Client: My target is a bacterial IrrE N-terminal-like domain-containing protein, possibly just one domain of it: MKQPPPIFDADFGVVDMYSNMWDATFARPPSRRGSIFIRIDLEQDERRFALAREMLSALITSKHGRALGLPDLLLPNLRESAEYFARHLLIPEALLDAYRVNGGKKRGFADRFQIPPQIAAVRWAD

The starting binder is this nanobody: QVQLQESGGGLVQAGGSLRLSCAVSGSGFFIYYLDWYRQAPGKQRELVASLFLDGDTEYADSVKGRFTITRDNAKNTVYLQMNSLKPEDTAVYYCHAVAVRGEYSVEQYDYWGQGTQVTVSS

How does it sit?

Consultant: Structures and outcomes here are all computed, with binding judged from modelled complexes rather than measured. Numbering runs sequentially along each chain, without an antibody scheme. The binder's CDR1 and CDR2 cover target Phe37 and Pro29, with acidic CDR2 residues pairing with target Arg32. CDR3 follows the target strand at Thr25 and reaches the helices bearing Arg53 and Glu83.

Client: What about replacing binder Phe29 with Trp, Phe52 with Glu and Tyr104 with Leu?

Consultant: Phe29 grazes the target, Phe52 rests on its Pro29 and Arg32, and Tyr104 hydrogen-bonds to its Arg53 and Glu83. The design ranks worse. No reliable pose emerges, so contacts cannot explain why.

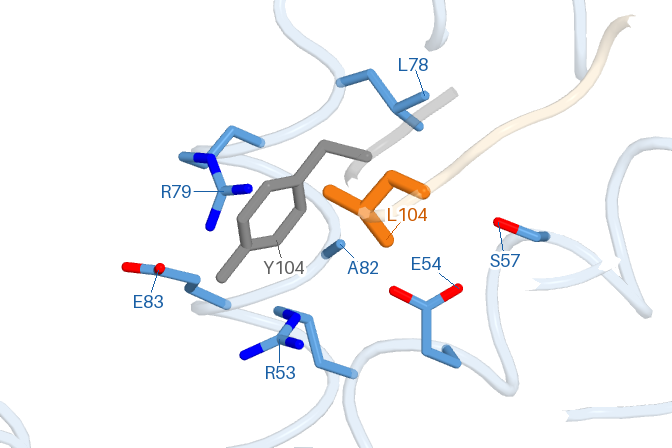
Tyr104 to Leu near target Arg53 and Glu83, with the old side chain gray, the new orange and target residues blue. Only one of the repeated predictions is pictured each time, with dashes for its possible hydrogen bonds; some don't hold up in repeat predictions, and the text doesn't count them.

Client: And Tyr33 to Trp, in CDR1?

Consultant: Tyr33 lies against target Pro29. The replacement is predicted to strengthen binding, so this becomes the parent sequence, the basis for further designs. Trp keeps that contact, perhaps covering the proline better with its broader ring, and binder Leu53 gains target Val15.

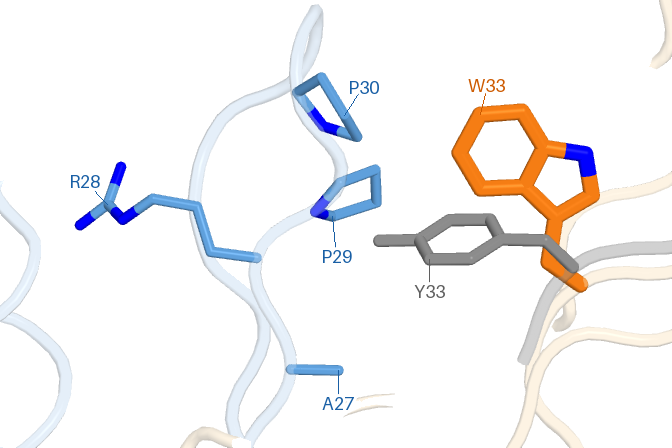
Tyr33 to Trp beside target Pro29 and Pro30.

Client: Gly102 to Ser, in CDR3?

Consultant: Gly102 hydrogen-bonds through its backbone to target Thr25. Computed binding hardly moves, and the parent sequence stays. Ser keeps the bond, suggesting a small side chain fits.

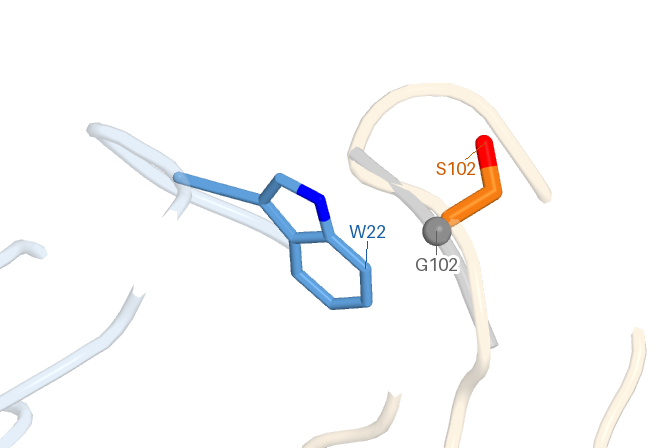
Gly102 to Ser near target Trp22.

Client: Suppose we combine Phe29 to Val, Val98 to Asp and Gln108 to Tyr?

Consultant: Phe29 brushes target Trp22, Val98 has no stable contact, and Gln108 hydrogen-bonds to the target's Arg28 backbone. This design ranks better, and all three carry forward. Val29 stays peripheral, while Tyr108 packs against target Pro29 and Pro30. Asp98 forms a salt bridge with target Arg32, which binder Asp35 and Ser50 now also engage. Charge pairing and ring packing both plausibly contribute, but neither is isolated.

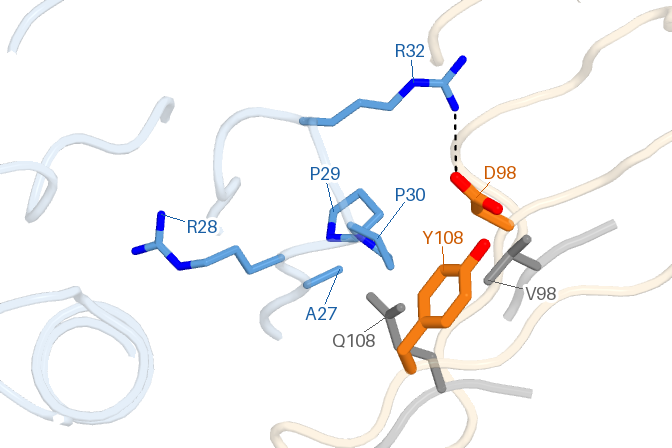
Gln108 to Tyr and Val98 to Asp near target Pro29, Pro30 and Arg32.

Client: What does Phe52 to Thr do?

Consultant: This CDR2 ring now sits against target Val15 and Phe37. The replacement is expected to hurt. Thr makes no lasting contact, probably being too short for that hydrophobic patch, and binder Ser50 loses its bond to target Arg32.

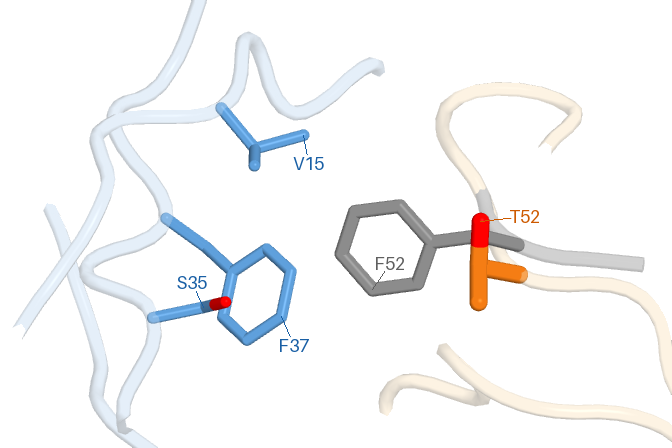
Phe52 to Thr near target Val15 and Phe37.

Client: And Val100 to Lys?

Consultant: Val100, in CDR3, touches target Trp22, Thr25 and Ala27. Computed binding goes up, and Lys100 joins the parent sequence. It keeps those contacts and adds target Phe26, including a hydrogen bond to its backbone. Its long chain seems suited to lying along the strand, where binder Glu103 also gains hydrogen bonds.

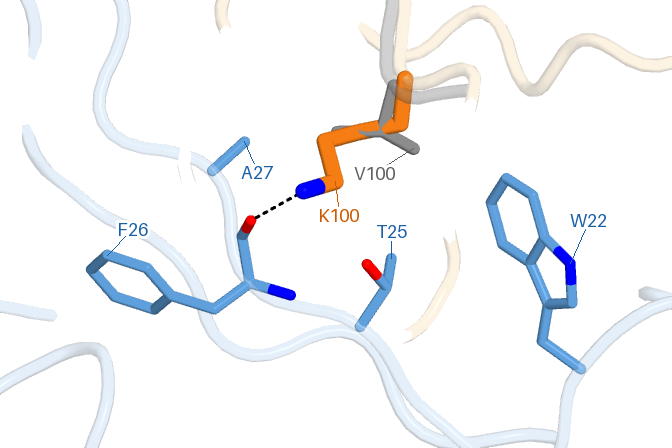
Val100 to Lys beside target Trp22, Thr25, Phe26 and Ala27.

Client: How about Gly28 to Leu, Tyr104 to Leu and Ser105 to Thr?

Consultant: Gly28 and Ser105 only skim the target, while Tyr104 has its two hydrogen bonds and packs against target Arg53, Arg79 and Ala82. The combination is predicted to weaken binding. Leu28 and Thr105 remain marginal, and Leu104 keeps only the arginine packing. Losing the ring may matter, though the other replacements confound that reading.

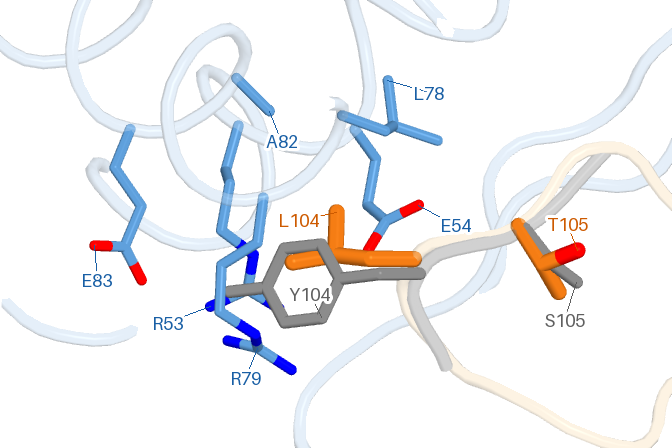
Tyr104 to Leu and Ser105 to Thr near target Arg53, Leu78 and Arg79.

Client: What if Tyr104 goes to Trp?

Consultant: Starting from those same tyrosine contacts, the design ranks about level, so Tyr stays. Trp loses both hydrogen bonds but packs against target Arg53, Arg79, Ala82 and Glu83, which may compensate.

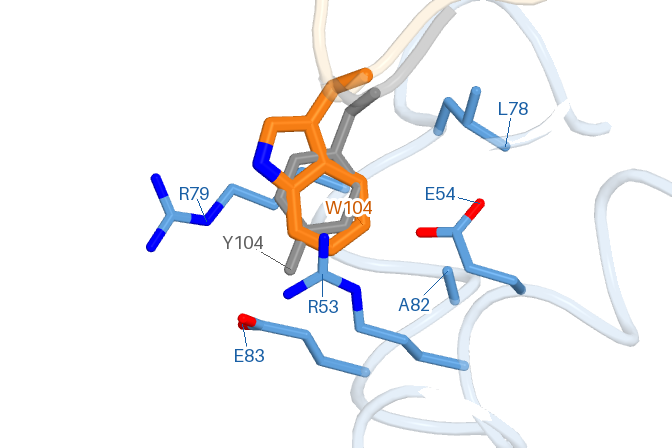
Tyr104 to Trp among target Arg53, Arg79, Ala82 and Glu83.

Client: Trp33 to Tyr, Arg101 to Thr and Val106 to Pro together?

Consultant: Trp33 now leans on target Arg32, Arg101 grazes target Trp22, and Val106 contacts target Thr61 and Leu75. Computed binding drops sharply. Tyr33 and Thr101 keep similar contacts, but Pro106 loses Thr61. Proline may distort CDR3, although this design also undoes the favorable Trp33 replacement.

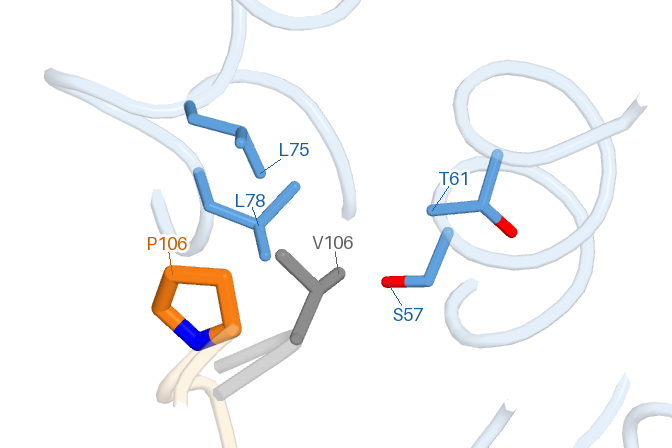
Val106 to Pro near target Thr61 and Leu75.

Client: And Ser105 to Thr alone?

Consultant: Ser105 lightly touches target Phe26 and Leu78. Predicted binding is essentially unchanged, and Ser stays. Thr is equally marginal, so the earlier setback involving it more likely came from Leu104 or Leu28.

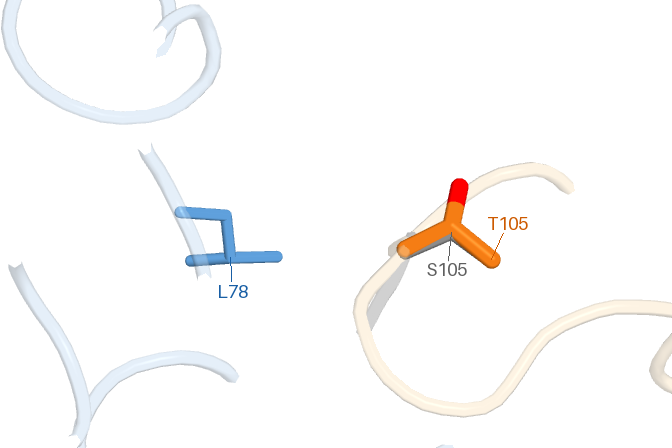
Ser105 to Thr near target Leu78.

Client: What happens with binder Tyr32 to Arg?

Consultant: This CDR1 ring nestles against target Ala27, Pro29 and Phe37. The design ranks far worse, with no dependable pose. A flexible, charged side chain presumably suits that nonpolar patch poorly.

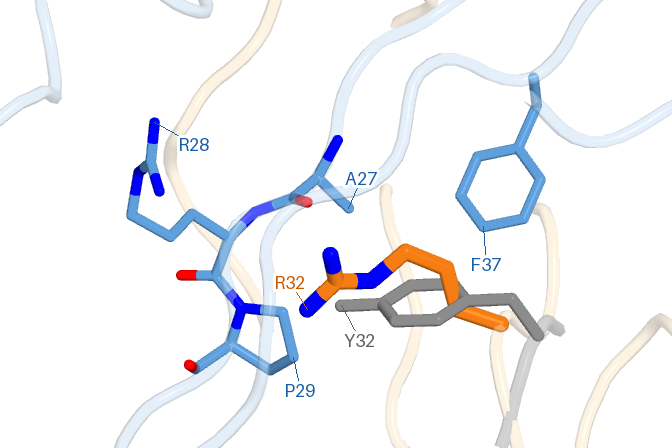
Tyr32 to Arg, laid onto the parent sequence's pose, near target Ala27, Pro29 and Phe37.

Client: Gly102 to Thr?

Consultant: Gly102 still makes its backbone bond to target Thr25. Computed binding goes down. The bond survives, but binder Asp98 loses its salt bridge to target Arg32. Since Ser was tolerated, threonine's branching may be what shifts the loop.

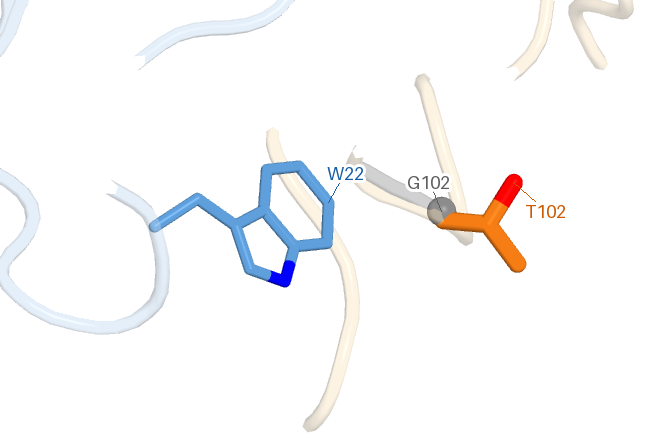
Gly102 to Thr near target Trp22.

Client: And Tyr104 to His?

Consultant: Tyr104 links target Arg53 and Glu83 by hydrogen bonds. The replacement is expected to make little difference and is not kept. His lacks those bonds but packs against target Arg53 and Arg79. Taken with Trp, this suggests a flat ring matters more than the hydroxyl.

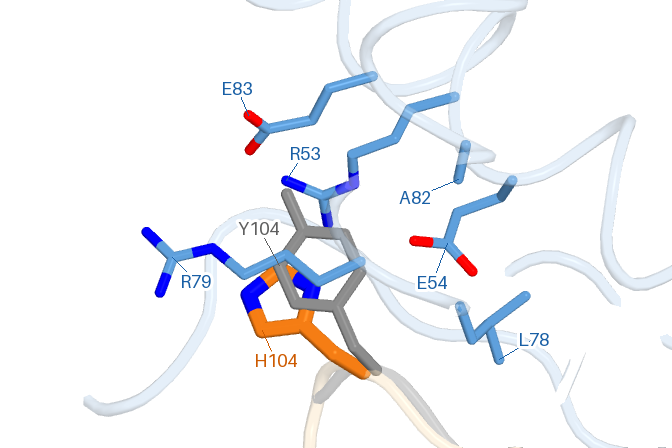
Tyr104 to His near target Arg53 and Arg79.

Client: How does Tyr32 to Trp fare?

Consultant: Tyr32 contacts target Ala27, Pro29 and Phe37. Trp is predicted to weaken binding greatly. It keeps all three and adds target Arg28, but binder Trp33, Asp35 and Ser50 lose their contacts with target Arg32. The bulkier ring probably displaces that neighboring network.

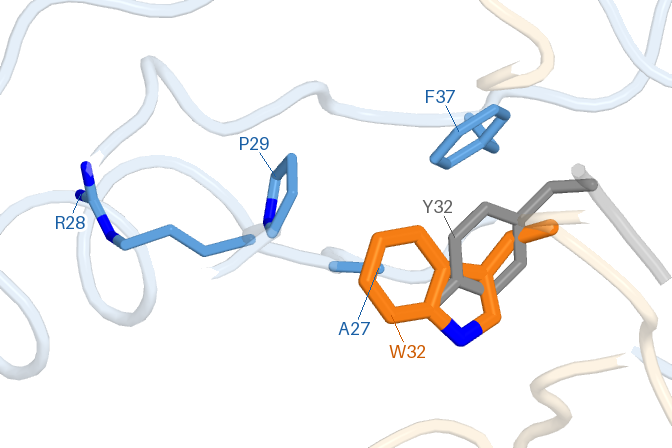
Tyr32 to Trp beside target Ala27, Arg28, Pro29 and Phe37.

Client: What about Trp33 to Asn, Asp54 to Glu and Gly102 to Phe?

Consultant: Trp33 rests on target Arg32, Asp54 skims target Val15, and Gly102 bonds to target Thr25. The design ranks worse. Asn33 has no steady partner, Glu54 stays peripheral, and Phe102 loses the backbone bond. Binder Asp35 and Ser50 also release target Arg32, so several losses could be responsible.

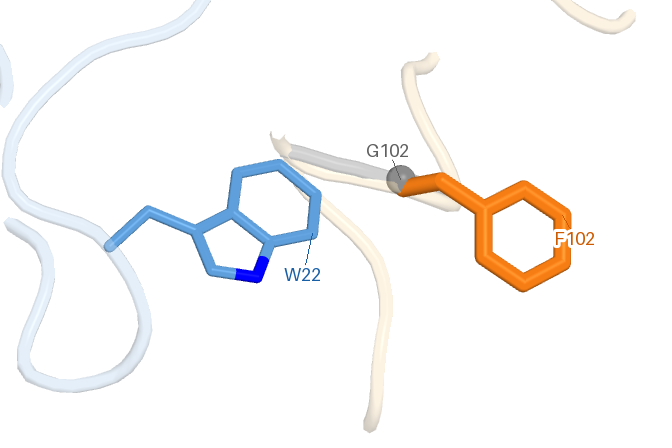
Gly102 to Phe near target Trp22.

Client: And Phe52 to Tyr?

Consultant: Phe52 covers target Val15 and Phe37. The added hydroxyl is expected to hurt. Tyr moves over to target Arg32 and Ser35, hydrogen-bonding to the serine, while binder Asp35 and Ser50 lose that arginine. One new bond apparently cannot repay the lost packing and polar contacts.

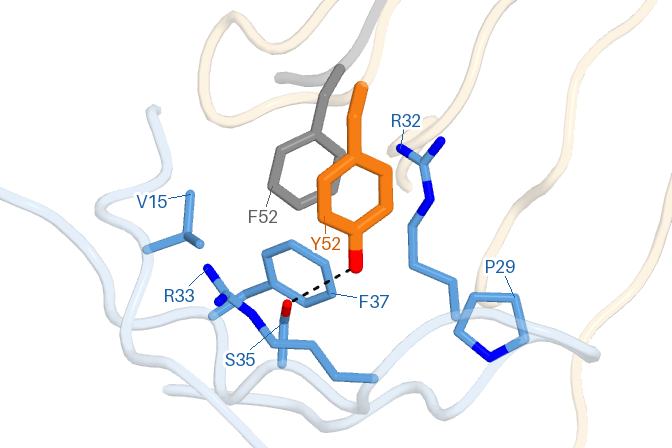
Phe52 to Tyr near target Val15, Arg32, Ser35 and Phe37.

Client: Asp35 to Val, Ser50 to Ile and Tyr104 to Ala?

Consultant: Binder Asp35 and Ser50 make polar contacts with target Arg32, and Tyr104 lies against the target helices. Computed binding falls steeply, and no trustworthy pose remains. Stripping contacts from both sites is a plausible cause, but their shares cannot be separated.

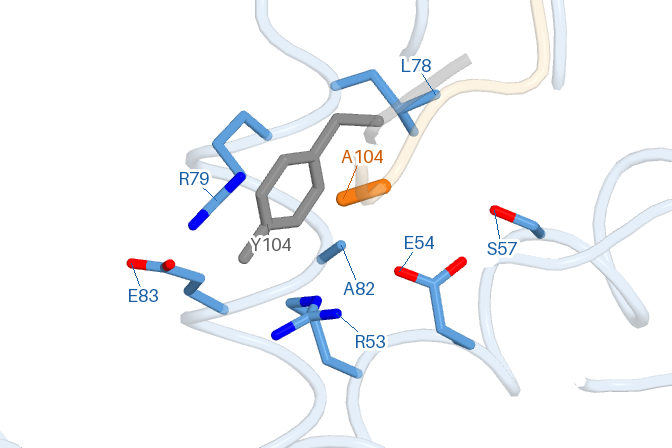
Tyr104 to Ala near target Arg53, Arg79 and Glu83.

Client: Which design comes out best overall?

Consultant: The one carrying Phe29 to Val, Tyr33 to Trp, Val98 to Asp, Val100 to Lys and Gln108 to Tyr. It ranks far better than the start, with a confidently predicted interface: QVQLQESGGGLVQAGGSLRLSCAVSGSGVFIYWLDWYRQAPGKQRELVASLFLDGDTEYADSVKGRFTITRDNAKNTVYLQMNSLKPEDTAVYYCHADAKRGEYSVEYYDYWGQGTQVTVSS

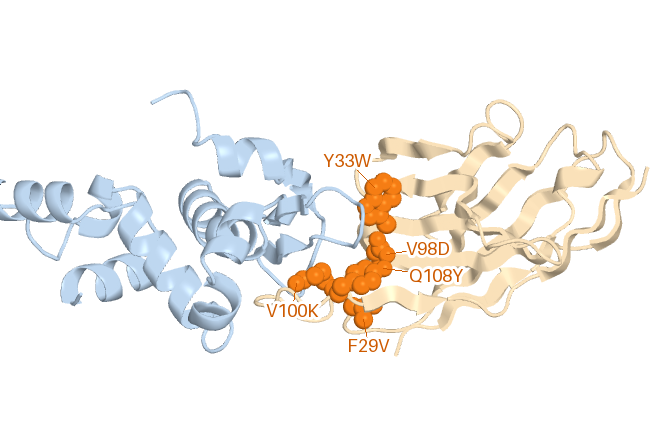
The final complex, with the target pale blue, the binder pale orange and side chains differing from the start as orange spheres.

Client: So what does this target want from a binder?

Consultant: The predictions favor hydrophobic cover for the target's Val15, Met17 and Phe37, supplied by binder Phe30, Tyr32, Phe52 and Leu53. Ring choice matters, with Tyr preferred at 32 and Phe at 52. Target Arg32 appears to want acidic and polar partners, here binder Asp35, Asp98 and Ser50, with Trp33 alongside.

In CDR3, they favor long Lys100 and a small residue at 102 along the target strand, where binder Glu103 hydrogen-bonds while pairing with target Arg53. Binder position 104 accepts Tyr, Trp or His against the helices, Val106 meets target Thr61 and Leu75, and Tyr108 covers target Pro29 and Pro30.

On the binder, they argue against Arg or Trp at 32, Thr or Tyr at 52, Thr at 102, and new contacts that cost the network around target Arg32. Proline at 106 and non-aromatic residues at 104 are also suspect, though seen only alongside other replacements.